# An antibody Fv against a bacterial NMDAR2C protein

One arginine, carried on a loop of the target, meets both the heavy and the light chain of this antibody Fv. Around it lie other charged loops, the N-terminus and helices that mix hydrophobic and acidic side chains. The target is a bacterial protein annotated as an N-methyl-D-aspartate receptor NMDAR2C subunit, possibly a single domain of it.

Target sequence: MPNVVQWRQLWTRLGVGKPDAALFERLIACYSEPHRRYHTVRHLDECFGKLEELRTEANHPEEVVELALWFHDAVYDTRRQDNEAKSAEWARATARAANLAAAVGQRVQRLIMATCHDAKPKEPDEKVLVDVDLSILGESAERFDEYEDQVREEYSWVPDDVFWKKRREILKRFLERAAIFNTRKFIQAYEARARANLERSIKRRGV

Starting design: VH: QVQLVQSGAEVKKPGASVKVSCETSGYISISDTISWVRQAPGHGLEWMGWININYGVANYAQKLQGRVTMTTDTSTSTAYMELRSLRSDDTAVYYCARFDVEKGAFDYWGQGTLVTVSS VL: DIQMTQSPSSVSASVGDRVTITCRASQGIDNFLAWFQHKPGKAPKLLIYAVSKLESGVPSRFSGSGSGTDFTLTISSLQPEDFATYYCQQSYGGTITFGQGTRLEIK

In silico complex, binder last:
Amino acid sequence: MPNVVQWRQLWTRLGVGKPDAALFERLIACYSEPHRRYHTVRHLDECFGKLEELRTEANHPEEVVELALWFHDAVYDTRRQDNEAKSAEWARATARAANLAAAVGQRVQRLIMATCHDAKPKEPDEKVLVDVDLSILGESAERFDEYEDQVREEYSWVPDDVFWKKRREILKRFLERAAIFNTRKFIQAYEARARANLERSIKRRGV
Amino acid sequence: QVQLVQSGAEVKKPGASVKVSCETSGYISISDTISWVRQAPGHGLEWMGWININYGVANYAQKLQGRVTMTTDTSTSTAYMELRSLRSDDTAVYYCARFDVEKGAFDYWGQGTLVTVSS
Amino acid sequence: DIQMTQSPSSVSASVGDRVTITCRASQGIDNFLAWFQHKPGKAPKLLIYAVSKLESGVPSRFSGSGSGTDFTLTISSLQPEDFATYYCQQSYGGTITFGQGTRLEIK
């Protein structure tokens, strides 16, 4: 489970001697918001577990990927279309306030923006973060179905027919790719199960 | 099965503080929160704030900001609510309740703790 | 904070009656609406969550409906054990608020 020791160790590895404990609490409060169903502390915990599977795939310093992961869903409101941008702005401002090099802040911002899933990631660290964020697609059928119900509830303001039509379009777009995942390790581990989950979801909702 | 057991009734004078405990048992997700809700005599339910019991991170009702502090002891799975600068209109039954993220609602409640503020 | 306004403040009714209680939010709250029953000397009890979903063990005479800002709790045939105070609750965003309550009394 994500904790303040992990947070302090991250900032120490980034070269910051006095990590901001109040910021850690603010991030946890964001991921504890009552409107969240999927995008909670549990999502962070699952993502950090998946990141451990990909550590050898990341460029150094992998601390920048970890920092991006902490912030990637920090701002989350399903009625907005700029959640990733606002999360990325917060992460970049945080890096600047901690006196990290400007390139680190720019890299964190770019990594978080890759989680919009609009295009295939190009850089190794983008591939790692995107695969971690998408790894839910390759979970068991039970966890994947739970995830879909959780996301459906977060978007409860959208009528069923509109929501599932849009969802099917998104899932079909993933299936049209040669690979849903971008790292060799996650293609090997999760690609087949992800495709089964997505095809089941599309057929289940097409009735 | 989640169970919430609260500390006993309290009698306080105006200007004092009170700290009510809520011991939890059973599974609580790392994302679930404990809220404190009070009811003054002749009044309805008033939400005071929530705390994520696993992290000790809290969010308070605006009108109580500055007078209330919520904390946790993870070793005993216990949530605490402290209300300072007590006034007679703080006389109420204080409940703790688990917010279930899946339901978006309070599905388990403590038995309530009566706090009486009188001179 | 989102204000929740219940109507009526109290209802006097007989066993077997159909009772309707309404709740209005000061802004849209999606499906983040729950209903509670509260009897003197006892903790509140969850009846309905997500507007219309019945909590386990709650009799089917209880139902919820609504959307946007307007929500309704209905008891289709009042039973002696249903005399209580009823509250709506929103959980939209970072805060939670209750309606002021509706007291259901025996006629």
């Amino acid at each position: 489970m994500p904790n303040v020791v992990q947070w302090r160790q991250l900032w120490t590895r980034l070269g910051v001697g006095k990590p901001d404990a109040a910021l850690f609490e603010r991030l946890i409060a964001c991921y504890s918001e009552p409107h969240r169903r999927y995008h909670t502390v549990r999502h962070l915990d699952e993502c950090f577990g998946k990141l451990e599977e990909l550590r050898t795939e990341a460029n150094h310093p992998e601390e920048v990927v970890e920092l991006a992961l902490w912030f990637h869903d920090a701002v989350y409101d399903t009625r907005r279309q700029d959640n990733e941008a606002k999360s990325a702005e917060w992460a970049r401002a945080t890096a600047r306030a901690a006196n990290l090099a400007a390139a680190v802040g720019q890299r964190v911002q770019r990594l978080i923006m890759a989680t919009c899933h609009d295009a295939k990631p190009k850089e190794p660290d983008e591939k790692v973060l995107v695969d971690v964020d998408l790894s839910i697609l390759g979970e068991s059928a039970e966890r994947f179905d739970e995830y879909e119900d959780q996301v459906r509830e977060e978007y409860s303001w959208v009528p069923d027919d509109v929501f599932w039509k849009k969802r099917r379009e998104i899932l079909k777009r993933f299936l049209e790719r040669a690979a849903i995942f971008n790292t060799r390790k996650f293609i090997q581990a999760y690609e087949a199960r992800a495709r089964a989950n997505l095809e089941r979801s599309i057929k289940r909702r097409g009735v | 099965q989640v169970q919430l057991v609260q500390s006993g009734a309290e009698v306080k004078k105006p200007g004092a503080s009170v700290k009510v405990s809520c011991e939890t048992s059973g599974y609580i997700s790392i994302s679930d929160t404990i809220s404190w809700v009070r009811q003054a005599p002749g009044h309805g339910l008033e939400w005071m704030g929530w705390i994520n019991i696993n992290y000790g991170v809290a969010n308070y009702a605006q009108k109580l900001q500055g007078r209330v502090t919520m904390t946790t002891d993870t070793s005993t799975s216990t949530a605490y609510m402290e209300l300072r600068s007590l006034r007679s209109d703080d006389t109420a039954v204080y409940y703790c309740a688990r917010f279930d993220v899946e339901k978006g609602a309070f599905d388990y409640w403590g038995q309530g703790t009566l706090v009486t503020v009188s001179s | 904070d989102i204000q929740m306004t219940q109507s009526p403040s109290s209802v006097s009714a007989s066993v077997g009656d159909r009772v309707t209680i309404t709740c209005r939010a000061s802004q849209g709250i999606d499906n983040f609406l729950a209903w509670f029953q509260h009897k003197p000397g006892k903790a509140p009890k969850l009846l309905i969550y997500a507007v219309s979903k019945l909590e386990s063990g709650v009799p089917s005479r209880f139902s919820g409906s609504g959307s946007g800002t307007d929500f309704t709790l209905t008891i289709s045939s009042l039973q002696p054990e249903d005399f209580a105070t009823y509250y709506c609750q929103q959980s939209y965003g970072g805060t939670i608020t209750f309606g002021q309550g509706t007291r259901l009394e025996i006629k």

All structures and outcomes here come from a prediction model rather than measurement, and real binding may differ. Numbering is sequential along each chain. Binder residues are marked heavy or light, and unmarked residues, such as that arginine, Arg37, are the target's. Each mutant is built from and compared with the working design, the best one so far.

## CDR-L1 and CDR-L3

What happens when light I29F and light D30S are made together in CDR-L1?

Result: The mutant ranks far better and becomes the working design. Light Ile29 has no steady contact, whereas light Phe29 makes a backbone hydrogen bond to Arg79. Light Asp30 forms a salt bridge with Arg79 and lies against Trp157, both of which serine only grazes. Meanwhile light Phe32 gains packing on Glu153, and light Tyr92 a hydrogen bond to Asp77. A resettled loop may outweigh the lost salt bridge, but neither replacement can be credited alone.

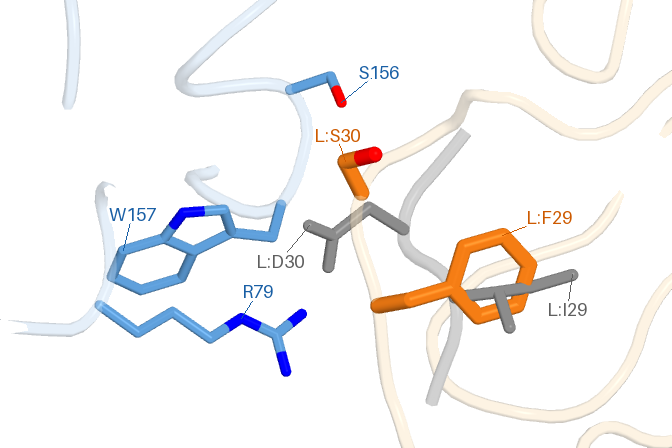
Light I29F and D30S near target Arg79, Ser156 and Trp157, with old side chains in gray, new ones in orange and target residues in blue. Each close-up shows one of several predicted models, with close polar atoms joined by dashes; the text goes by what most predictions agree on, which may be fewer bonds.

How does light G93L, in CDR-L3, fare?

Result: It is predicted to be advantageous and is carried forward. Glycine hardly reaches His35, but leucine makes a backbone hydrogen bond to it and rests against both His35 and Asp77, probably filling unused space. A backbone hydrogen bond to Ser156 also passes from light Asn31 to light Ser30, and light Asn31 settles against Trp157.

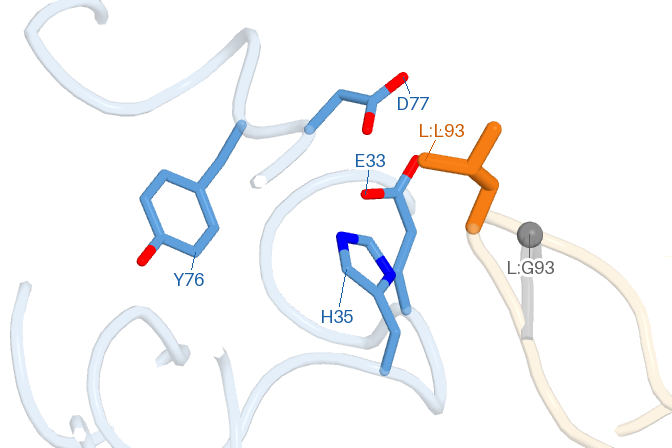
Light G93L beside target Glu33, His35, Tyr76 and Asp77.

## The heavy-chain loops

What follows from heavy Y55G in CDR-H2 together with heavy K103Y in CDR-H3?

Result: The pair is predicted to be highly damaging. Heavy Tyr55 packs against Pro2, Phe24, Ile28 and Val41 and hydrogen-bonds to the Pro2 backbone, while heavy Lys103 only brushes Arg37. The mutant cannot be placed with confidence. Removing the well-connected ring is the likelier cause, though the other replacement may contribute.

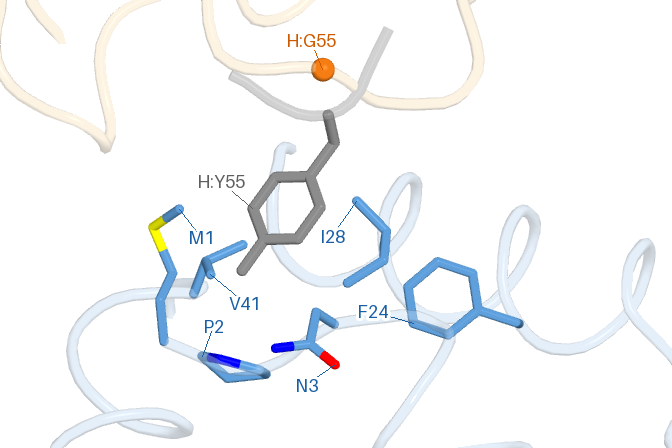
Heavy Y55G, laid onto the earlier pose, with target Met1, Pro2, Phe24, Ile28 and Val41.

How do heavy S31I in CDR-H1 and heavy G104L in CDR-H3 compare with the working design?

Result: Together they score far below it, and no reliable pose emerges. Heavy Ser31 touches Thr40 and makes a hydrogen bond to it that an isoleucine side chain cannot supply. Heavy Gly104 scarcely meets Arg37, and leucine there might crowd or stiffen the loop. Either could be responsible.

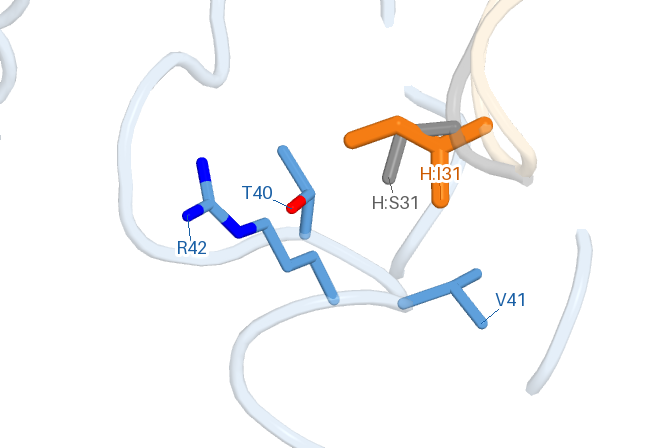
Heavy S31I, laid onto the earlier pose, with target Thr40, Val41 and Arg42.

What about heavy S31E combined with heavy K103P?

Result: This mutant ranks better and takes over as the working design. Heavy Glu31 keeps the hydrogen bond and packing with Thr40 and also reaches Arg42, whose positive charge plausibly suits it, although no salt bridge appears. Heavy Pro103, like the lysine, only skims Arg37, and light Tyr92 loses its packing on His35. Proline may steady CDR-H3, but the two effects cannot be separated.

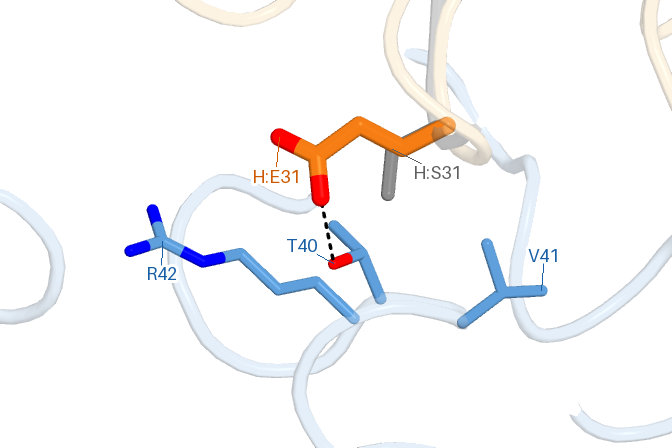
Heavy S31E next to target Thr40, Val41 and Arg42.

What is the effect of heavy E31S with heavy F99H, in CDR-H3?

Result: The model finds the combination strongly deleterious and offers no trustworthy pose. Heavy Glu31 contacts Thr40 and Arg42, and heavy Phe99 lies on Pro34. Since serine serves at position 31 in earlier working designs, suspicion falls on histidine, a smaller and more polar partner for the proline ring. It is not tested alone, however.

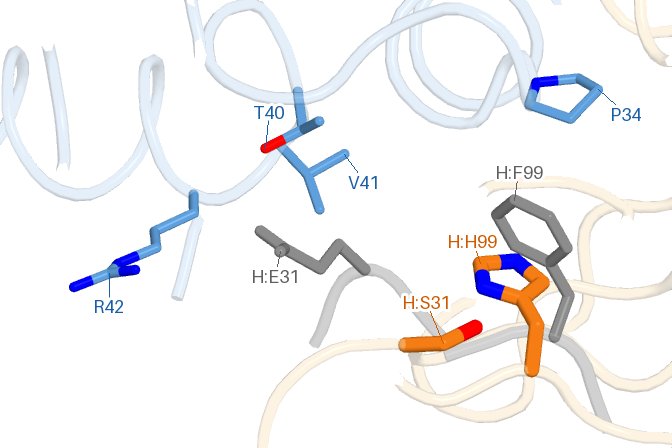
Heavy E31S and F99H, laid onto the earlier pose, with target Pro34, Thr40 and Arg42.

What does heavy Y55L do on its own?

Result: It is predicted to destabilize the complex greatly. In the working design, heavy Tyr55 touches Met1, Pro2, Phe24, Ile28 and Val41. Leucine keeps Met1, Ile28 and Val41 but loses Phe24 and Pro2, including the hydrogen bond to the Pro2 backbone. Hydrophobicity alone seems insufficient in a pocket that suits a long, flat ring with a polar tip.

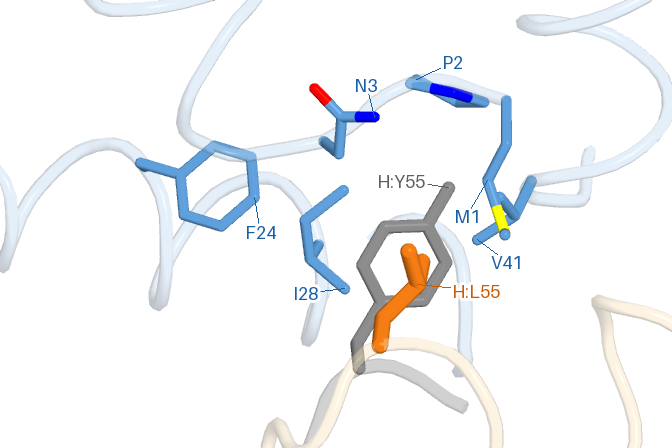
Heavy Y55L among target Met1, Pro2, Phe24, Ile28 and Val41.

Two positions along CDR-H2, how does heavy V57Y rank?

Result: Far worse, with the binder's placement left uncertain. Heavy Val57 sits against Glu25, Ile28 and Ala29 on the face of a helix. A compact side chain fits that close approach, and tyrosine is probably too bulky for it.

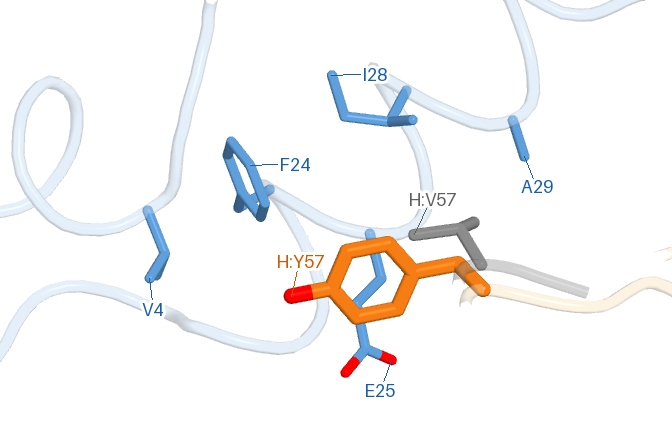
Heavy V57Y by target Phe24, Glu25, Ile28 and Ala29.

How does CDR-H3 respond to heavy V101P?

Result: The mutant scores below the working design. Heavy Val101 both packs on Arg37 and makes a backbone hydrogen bond to it. Proline preserves the bond but loses the packing, which suggests that nonpolar contact with the arginine adds something of its own.

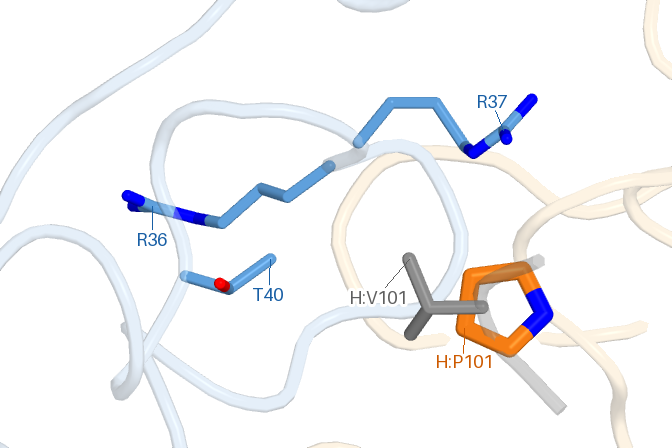
Heavy V101P near target Arg36, Arg37 and Thr40.

## Around both chains

What comes of pairing heavy Y55L with light N31M in CDR-L1?

Result: The prediction is severely damaging, and no dependable pose is found. Heavy Tyr55 fills the pocket by the N-terminus, and light Asn31 rests on Ser156 and Trp157. Heavy Y55L is already very costly alone, so this mutant says little about methionine except that it brings no rescue.

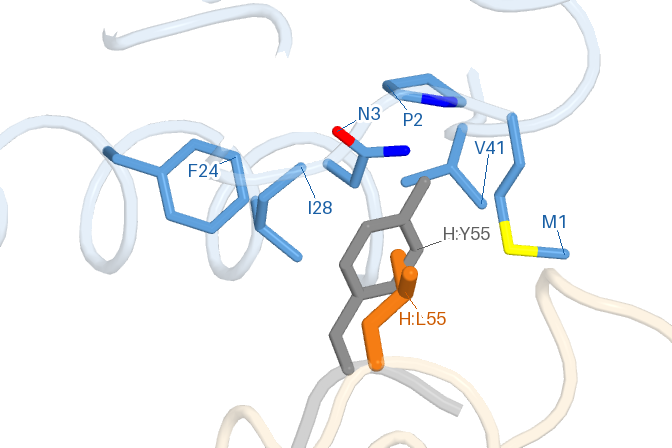
Heavy Y55L, laid onto the earlier pose, with target Met1, Pro2, Phe24, Ile28 and Val41.

What does heavy D107I, near the end of CDR-H3, change?

Result: It is predicted to be beneficial and joins the working design. Neither aspartate nor isoleucine has a steady target contact, and light Leu93 loses its packing on His35, so the contacts do not explain the gain. An indirect effect on loop shape or charge is possible.

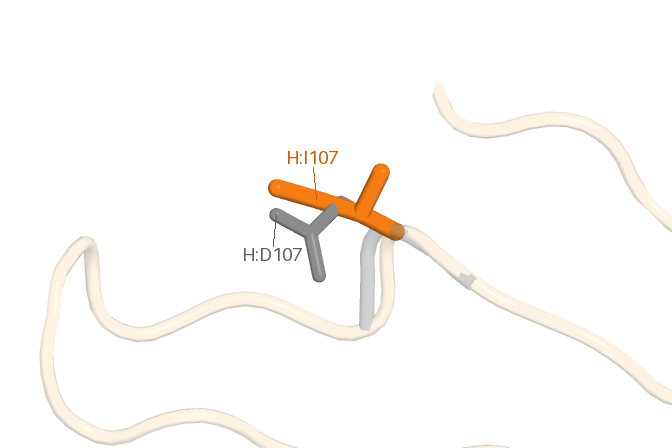
Heavy D107I, with no target residue close enough to be drawn.

Where do heavy Y55I and light S30V, made together, leave the design?

Result: They score far below the working design. Like leucine, heavy Ile55 holds on to Met1, Ile28 and Val41 but gives up Pro2, Phe24 and the hydrogen bond. Light Val30 loses the backbone hydrogen bond to Ser156 and merely grazes Arg79. Heavy Val57 slips off Ala29 and light Lys53 loses its salt bridge with Glu153, though light Tyr92 regains His35. With losses on both chains, the blame cannot be divided.

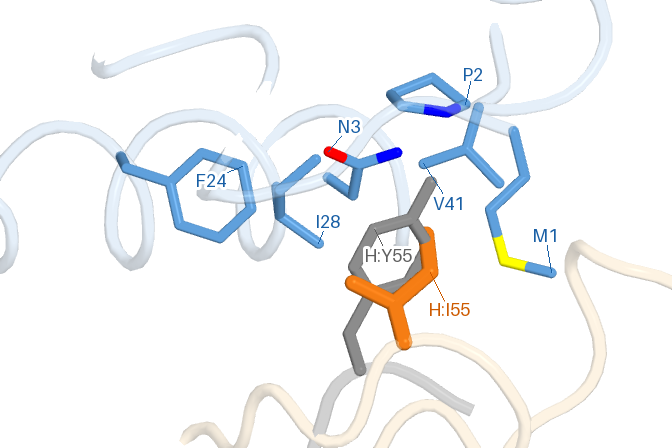
Heavy Y55I with target Met1, Pro2, Phe24, Ile28 and Val41.

How does light Y92V, in CDR-L3, turn out?

Result: It ranks worse. Light Tyr92 lies against Asp77 and hydrogen-bonds to it, whereas valine, short and without a hydroxyl, has no steady contact. The backbone hydrogen bond from light Ser30 to Ser156 also disappears, so the tyrosine may help position CDR-L1 too.

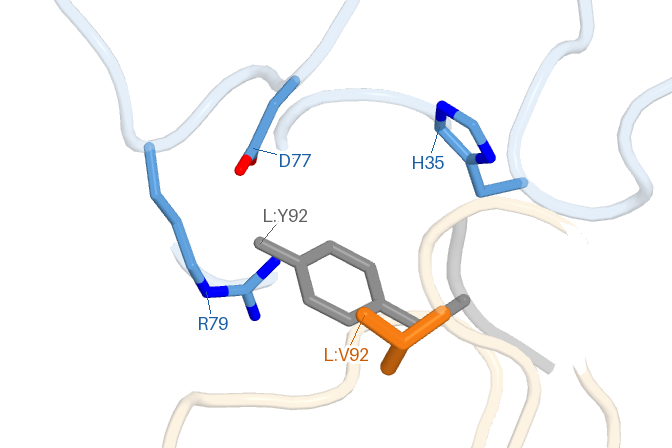
Light Y92V beside target His35, Asp77 and Arg79.

And what is the outcome of light F29W in CDR-L1?

Result: This replacement is predicted to be deleterious. Tryptophan keeps the backbone hydrogen bond to Arg79 and adds packing on it, and light Asn31 gains a hydrogen bond to the Glu154 backbone. Yet light Ser30 loses its bond to Ser156. The larger ring may shift the loop, though the contacts do not fully explain the drop.

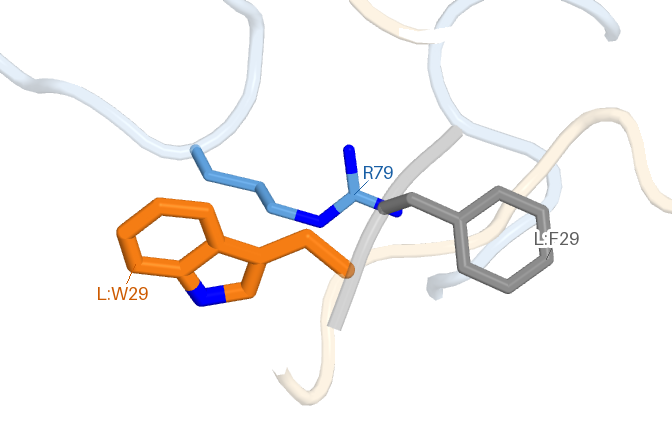
Light F29W next to target Arg79.

## CDR-H2 and CDR-H3

How do heavy Y55M and heavy V101W perform together?

Result: The mutant ranks far worse. Heavy Met55 retains only Met1 and Ile28 from the tyrosine's contacts. Heavy Trp101 keeps the backbone hydrogen bond to Arg37 but packs on Arg36 and Thr40 instead. Heavy Ile30 leaves Asp45, and light Phe32 replaces light Ile96 against Pro34. The poorly filled pocket could account for the result, leaving tryptophan's own effect unknown.

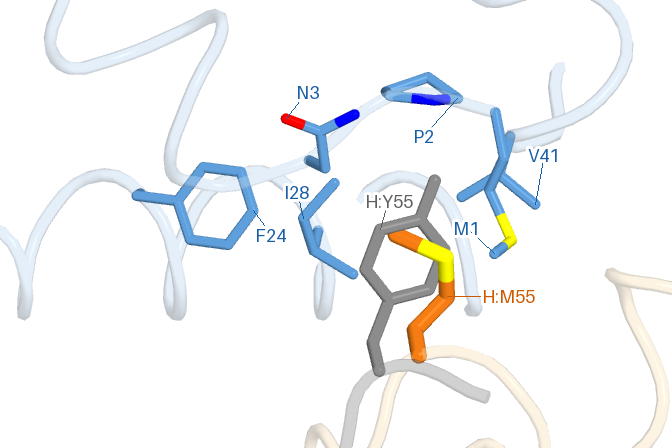
Heavy Y55M among target Met1, Pro2, Phe24, Ile28 and Val41.

What does the model make of heavy Y55R?

Result: It predicts a large destabilization of the complex. Arginine keeps the hydrogen bond to the Pro2 backbone and touches Met1 and Ile28, but loses packing on Pro2, Phe24 and Val41. New contacts of heavy Glu31 with Val41 and light Leu93 with His35 do not compensate. The hydrogen bond is apparently not enough without the ring, and a charge probably suits this nonpolar pocket poorly.

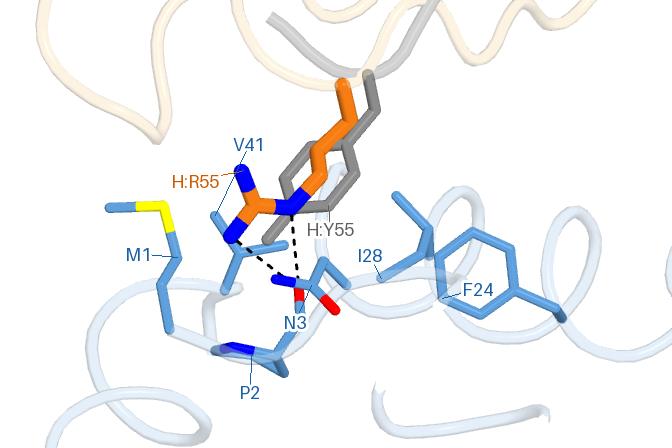
Heavy Y55R facing target Met1, Pro2, Phe24, Ile28 and Val41.

## The whole interface

The best design carries light I29F, D30S and G93L with heavy S31E, K103P and D107I. It ranks far better than the start, and its predicted interface is confident.

Final design: VH: QVQLVQSGAEVKKPGASVKVSCETSGYISIEDTISWVRQAPGHGLEWMGWININYGVANYAQKLQGRVTMTTDTSTSTAYMELRSLRSDDTAVYYCARFDVEPGAFIYWGQGTLVTVSS VL: DIQMTQSPSSVSASVGDRVTITCRASQGFSNFLAWFQHKPGKAPKLLIYAVSKLESGVPSRFSGSGSGTDFTLTISSLQPEDFATYYCQQSYLGTITFGQGTRLEIK

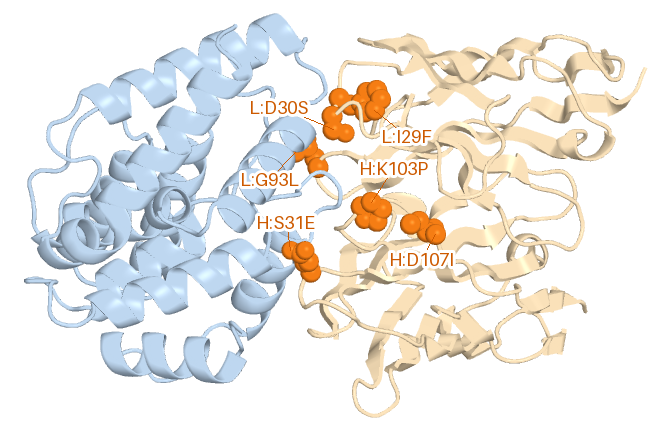
The final complex, with the target pale blue, the binder pale orange and side chains that differ from the start as orange spheres.

The predictions favor tyrosine at heavy 55 most clearly, since its ring spans the pocket of Met1, Pro2, Phe24, Ile28 and Val41 while it hydrogen-bonds to the backbone. Beside it, the helix suits a compact valine at heavy 57. Thr40 and Arg42 appear to welcome a hydrogen-bonding residue at heavy 31, and Pro34 a nonpolar one such as heavy Phe99. In the final model, Arg37 is held by heavy Val101, the backbone of heavy Pro103 and a salt bridge from heavy Glu102, although that glutamate remains close to the like-charged Glu146.

On the light chain, the predictions favor tyrosine at 92 and leucine at 93 against Asp77 and His35, and phenylalanine at 29 paired with serine at 30 toward Arg79 and Ser156. Light Lys53 supplies a positive partner for Glu153. Away from the contacts, isoleucine is preferred to aspartate at heavy 107.

The predictions argue against aliphatic or charged substitutes for heavy Tyr55, a bulky ring at heavy 57, proline at heavy 101, valine at light 92 and tryptophan at light 29.